Scientist: The target is a DUF3768 domain-containing protein from Alphaproteobacteria: MTDATTDMLQRIRLHLARSKDFPDGSARHGYEFVAPLDATGHIAVEAWKDLRERCTVTRFWGSDVPEQGRLLHRAGGADGASWVFDYEEGQSDDDETGYRFGDHAFVPGEYVSLRDEDGVMHTFVVFTVQPAA

The starting design is an 83-residue minibinder: SKERRRKERIAKKAIELVEKSDLSDDIKKMIIAVLHIYVRKGLSVRRAANLVYRNLKLLLSDEEEAKKYYYIFVGIMKEALKQ

The two are predicted to dock like this:
Amino acid sequence: MTDATTDMLQRIRLHLARSKDFPDGSARHGYEFVAPLDATGHIAVEAWKDLRERCTVTRFWGSDVPEQGRLLHRAGGADGASWVFDYEEGQSDDDETGYRFGDHAFVPGEYVSLRDEDGVMHTFVVFTVQPAA
Amino acid sequence: SKERRRKERIAKKAIELVEKSDLSDDIKKMIIAVLHIYVRKGLSVRRAANLVYRNLKLLLSDEEEAKKYYYIFVGIMKEALKQ
Repeated sequence: MTDATTDMLQRIRLHLARSKDFPDGSARHGYEFVAPLDATGHIAVEAWKDLRERCTVTRFWGSDVPEQGRLLHRAGGADGASWVFDYEEGQSDDDETGYRFGDHAFVPGEYVSLRDEDGVMHTFVVFTVQPAA
Repeated sequence: SKERRRKERIAKKAIELVEKSDLSDDIKKMIIAVLHIYVRKGLSVRRAANLVYRNLKLLLSDEEEAKKYYYIFVGIMKEALKQ
């Protein structure tokens, strides 16, 4: 029974932050993912280990075909252990890395960054954080 | 560069797969054109697949049909990467 750790699951929606290419940001570019958050809003690695199958990701990127994947914790990458969005229909080179996701609080209004498949850093605003059903 | 040569090898395998497929000639030509751009511009598979999708959406005037070719392209690239 993991009901107590299941209560930690949050659905987190990220929207592309304001930039030169998107002066007002974009609600049509971003991610919606599920992760267990602790009381301070940080991803709880130990709970994630128990709840991996629930930690899903949807990427929506303007007019691109939407993609589905999973939130994974990978050890030993170029930047050490990291959080990655791994997509069902993609190759490993389509993975996107959450920059310092282990150090960020996922609270509405906070900014987080991901490195895309080309190595380019993009910044997002946490738009909503809601209990996952 | 080393990365360009890698993409050239992958694209060559992918072109072989496309040529053997039962895709129509117009679809084959479009995918092969995208594979050349994939090498020349250094695209990711995702970006190349969306280029296939966007161009075929315009050509076919059928979004759902064009999405099928997105996934066909991804499948071709997955197979090419194995070899």

Where do they meet?

Colleague: On a largely acidic patch of the target, with E67 and E96 on strands and D64, V65, E88, D93, E117 and D118 in loops. The binder faces it mainly with helices 3 and 4. All the structures and outcomes here are computed predictions, and none comes from an assay.

Scientist: With the starting design as incumbent, what do the binder substitutions R47N in helix 3 and Y70N in helix 4 do together?

Colleague: Predicted affinity decreases. R47 forms salt bridges with target D116, E117 and D118, while Y70 rests on target V65 and hydrogen-bonds to target E67. Asparagine offers neither the charge nor the ring, but the variant has no reliable placement, and either loss could be responsible.

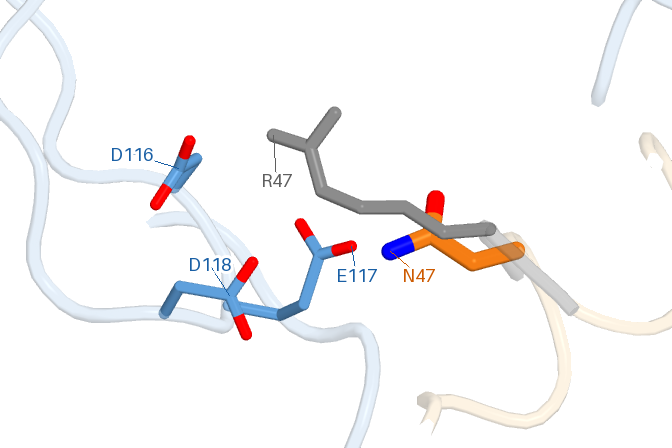
Binder R47N near target D116, E117 and D118, with the old side chain gray, the new one orange and target residues blue. The close-ups each come from a single predicted structure, whose polar contacts are dashed; the description keeps to bonds found in a majority of the models.

Scientist: What about S44T, in the loop before helix 3, with L81A in helix 4?

Colleague: The modelled interaction gets weaker. S44 hydrogen-bonds to target E117, and L81 lies against target Q91. Threonine's extra methyl might crowd its neighbor, or alanine might be too short to reach. The new arrangement is uncertain, so I can't separate these possibilities.

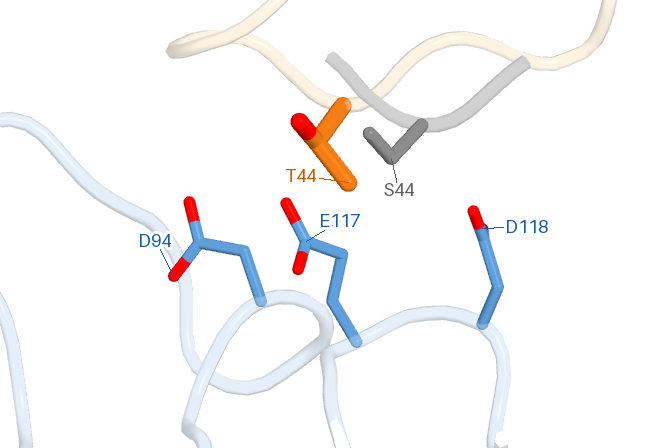
Binder S44T beside target D94, E117 and D118.

Scientist: How does K67L, in binder helix 4, fare?

Colleague: The modelled interface deteriorates. The lysine only grazes target V65, yet with leucine the binder has no dependable position on the target. So slight a contact doesn't explain the result.

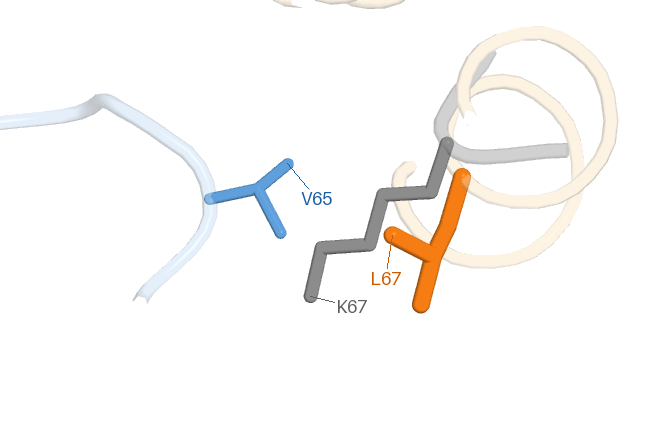
Binder K67L with target V65.

Scientist: And Y71S, a turn further along?

Colleague: Predicted affinity stays about the same. The tyrosine sits against target V65 and E89, whereas serine hydrogen-bonds to that glutamate. The polar contact may offset the lost packing, or the ring may contribute little. The incumbent keeps Y71.

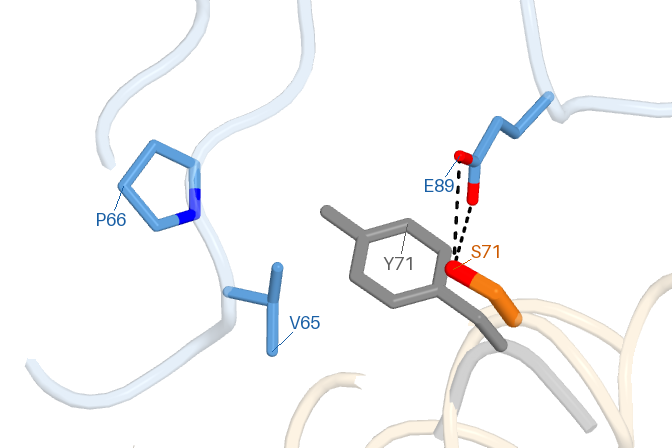
Binder Y71S near target V65, P66 and E89.

Scientist: What happens with K78H, also in helix 4?

Colleague: Predicted affinity decreases. K78 lies along target Q91, and the shorter, mostly neutral histidine may be a poorer match for that acidic loop. This is an inference, since the variant's own contacts can't be assigned with confidence.

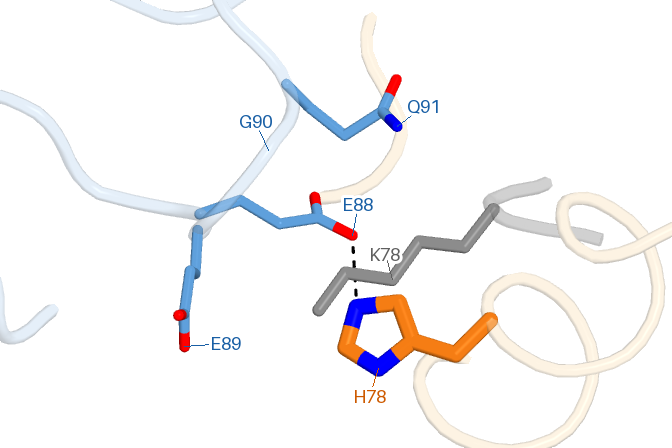
Binder K78H beside target E88, E89, G90 and Q91.

Scientist: What does Y70N do alone?

Colleague: It makes the modelled interaction weaker, even with R47 intact. No trustworthy complex emerges, but a small polar amide probably can't cover target V65 as the ring does, or reach as far toward target E67.

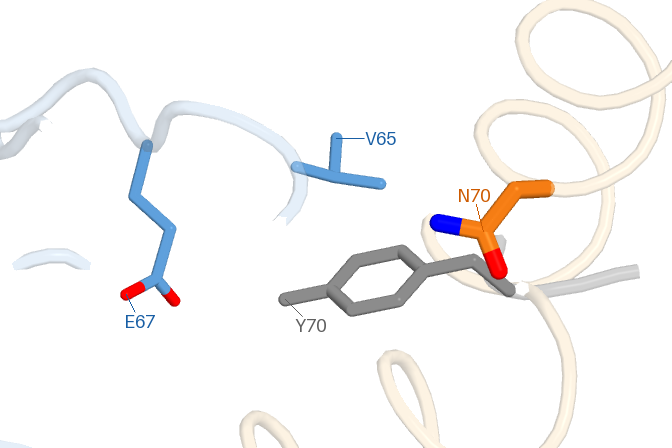
Binder Y70N with target V65 and E67.

Scientist: How about R46M in helix 3?

Colleague: The modelled interface deteriorates. Although it sits close to the target's positive R59, R46 forms salt bridges with target E67, E96 and E117 and hydrogen-bonds to the backbone of target D94. Methionine keeps a long chain but has no charge, which may be why the variant finds no clear binding position.

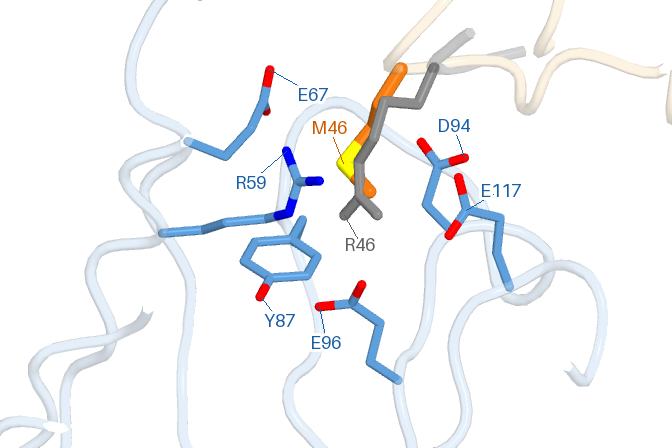
Binder R46M among target R59, E67, Y87, D94, E96 and E117.

Scientist: And V45R, next door?

Colleague: Predicted affinity increases greatly. Valine hardly reaches target D93 and D94, while arginine forms salt bridges with target E88 and D93. A long, positive side chain seems to suit this acidic loop much better than a short hydrophobic one. Elsewhere, binder K78 settles against target E88, while the hydrogen bonds from R46 to target D94 and from Y70 to target E67 disappear. This variant becomes the incumbent.

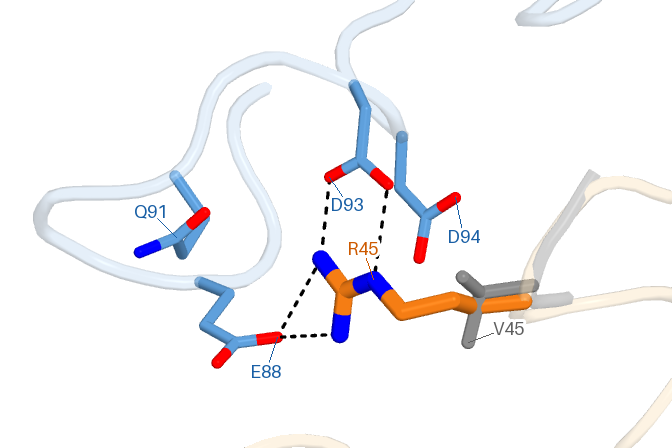
Binder V45R near target E88, Q91, D93 and D94.

Scientist: From there, what does R45N do?

Colleague: The modelled interaction gets weaker. The salt bridges to target E88 and D93 give way to a hydrogen bond with D93. Binder R6 now pairs with that aspartate and R46 regains the backbone of target D94, while N50 loses its hydrogen bond to the backbone of target V65. Polarity alone apparently can't replace arginine's reach and charge, so R45 stays.

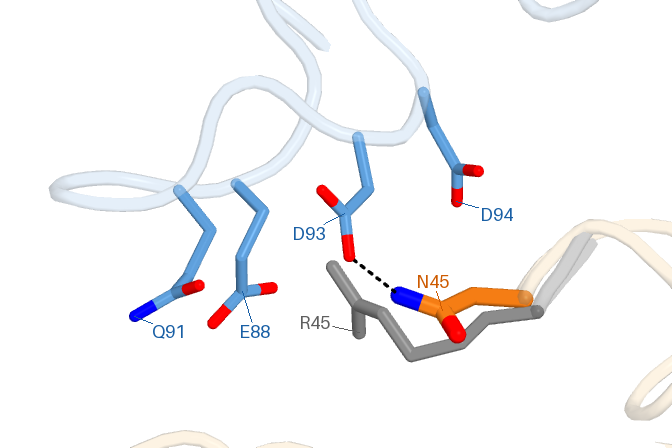
Binder R45N near target E88, Q91, D93 and D94.

Scientist: What about S44D, in the adjoining loop?

Colleague: Predicted affinity decreases sharply. Serine's hydroxyl can donate a hydrogen bond to target E117, whereas aspartate would bring a negative charge up to that glutamate. Repulsion is a plausible cause, though the variant's placement is too uncertain to confirm it.

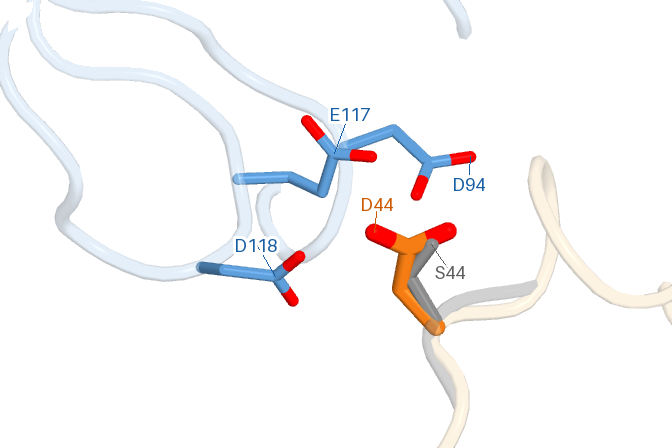
Binder S44D, laid onto the earlier design's pose, with target D94, E117 and D118.

Scientist: Suppose R45K and R46L come together?

Colleague: The modelled interface deteriorates badly, leaving no convincing arrangement. In the incumbent, R45 pairs with target E88 and D93, and R46 with target E67, E96 and E117. Lysine preserves a charge while leucine removes one, so I suspect R46L, in line with R46M. Still, R45K may contribute too.

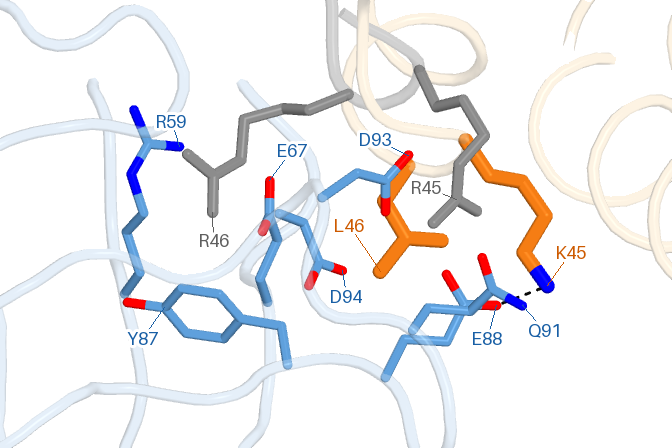
Binder R46L and R45K among target R59, E67, Y87, E88, Q91, D93 and D94.

Scientist: What is the effect of Y70R in helix 4?

Colleague: The modelled interaction gets much weaker. Y70's remaining contact is with target V65, and the arginine's contacts can't be read reliably. Together with Y70N, this suggests that the position needs a broad, largely nonpolar face against the valine, however acidic the wider site is.

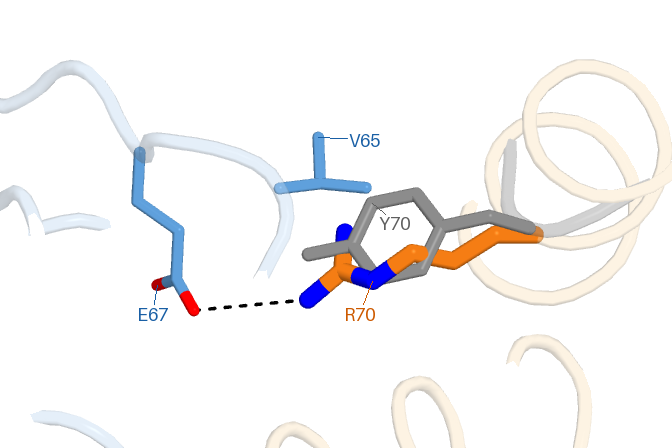
Binder Y70R with target V65 and E67.

Scientist: And E16K in helix 1 with I32T in helix 2?

Colleague: Predicted affinity is essentially unchanged. Neither position touches the target consistently, before or after, which probably accounts for it. Neither substitution is carried forward.

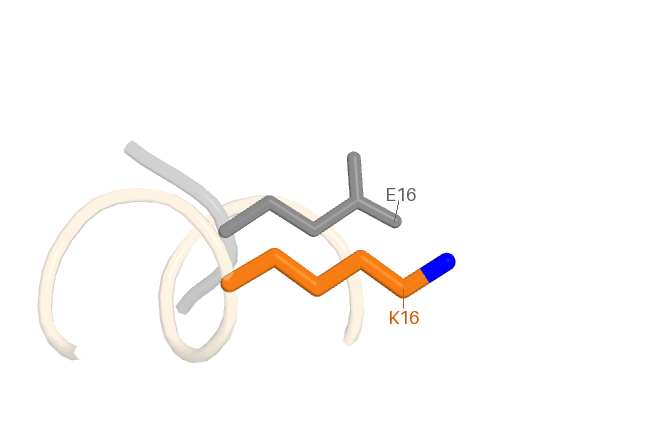
Binder E16K, with no target residue close enough to be drawn.

Scientist: What do R47K in helix 3 and L81R in helix 4 do as a pair?

Colleague: The modelled interface improves. In the incumbent, R47 pairs with target D118, and lysine there engages target E117 as well. L81 only brushes target Q91, whereas arginine lies against it and forms salt bridges with target E88 and D93. That aspartate also gains binder R6 as a partner and loses R45, while Y71 comes to rest on target V65. Extra positive charge by the acidic loop plausibly helps, but the credit can't be divided. Both substitutions enter the incumbent.

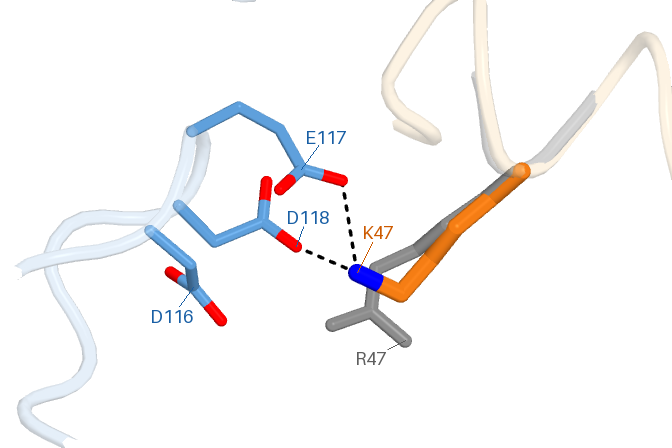
Binder R47K beside target D116, E117 and D118.

Scientist: How does R46H fare on that background?

Colleague: Predicted affinity decreases steeply. R46 still bridges to target E67, E96 and E117, and with histidine the model can't settle on a complex. Like methionine and leucine, histidine probably lacks the reach and steady positive charge that this group of glutamates favors.

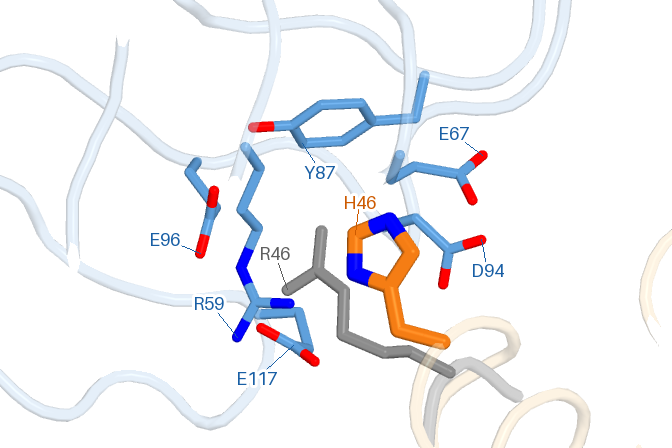
Binder R46H among target R59, E67, Y87, D94, E96 and E117.

Scientist: What about K47R together with E79K in helix 4?

Colleague: The modelled interaction gets far weaker. Arginine keeps lysine's salt bridges to target E117 and D118 and adds packing against D118, while binder position 79 has no lasting contact either way. Y70 regains its hydrogen bond to target E67, and R81 loses its salt bridge to target D93. These modest shifts don't explain so large a drop, and neither substitution can be singled out. The incumbent stands.

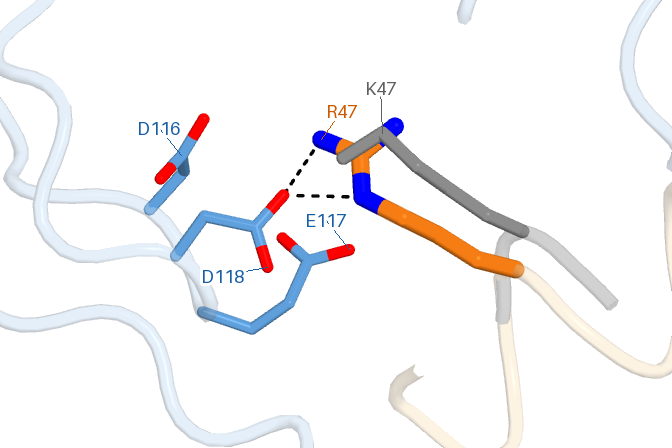
Binder K47R beside target D116, E117 and D118.

Scientist: And K67L in helix 4, on the present incumbent?

Colleague: The modelled interface improves greatly. Where lysine only skims target V65, leucine nestles against it, a natural hydrophobic pairing. Binder R6 and R81 gain hydrogen bonds with target Q91, the latter through backbone, while Y71 leaves target V65. The same substitution decreases predicted affinity in the starting design, so its value depends on context. Perhaps the intervening substitutions hold the binder where leucine can make use of the valine. L67 is kept.

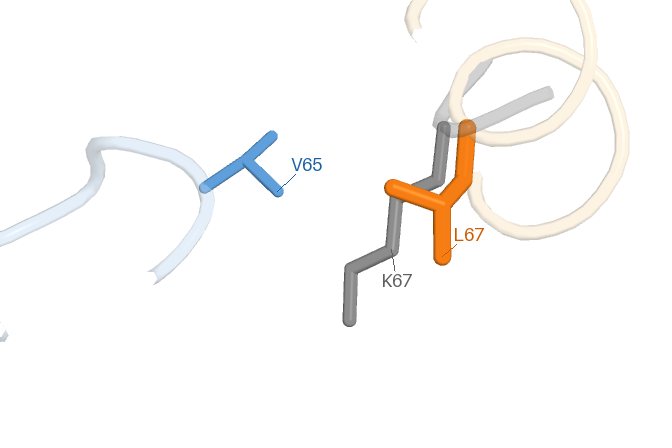
Binder K67L with target V65.

Scientist: Which design ranks best overall?

Colleague: The one carrying V45R, R47K, K67L and L81R, with a confidently modelled interface and predicted affinity far above the start. Its sequence is: SKERRRKERIAKKAIELVEKSDLSDDIKKMIIAVLHIYVRKGLSRRKAANLVYRNLKLLLSDEEEALKYYYIFVGIMKEARKQ

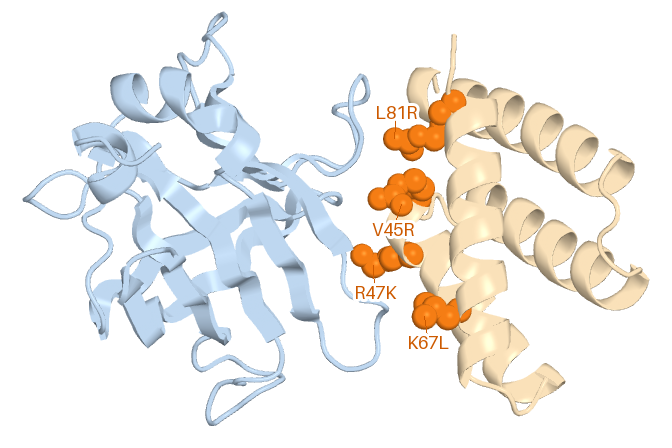
The whole final complex, with the target pale blue, the binder pale orange and the side chains that differ from the start as orange spheres.

Scientist: So what does this target want from a binder?

Colleague: The predictions favor long, positive side chains facing its acidic groups. Binder R46 engages target E67, E96 and E117, and every variant replacing it fares worse. In the final model, R45 pairs with target E67, E88 and D94, R81 with target E88, D93 and D94, and K47 with target E117 and D118, though R81 and K47 are supported only as a pair.

Around target V65, they favor hydrophobic or aromatic surface, supplied by binder Y53, Y70 and, once the other substitutions are present, L67. Beside target E117, they favor a small hydrogen-bond donor, serine, at binder position 44. The things to avoid in the binder are an acid at 44, a neutral residue at 45 or 46, and a small polar or charged replacement for the ring at 70.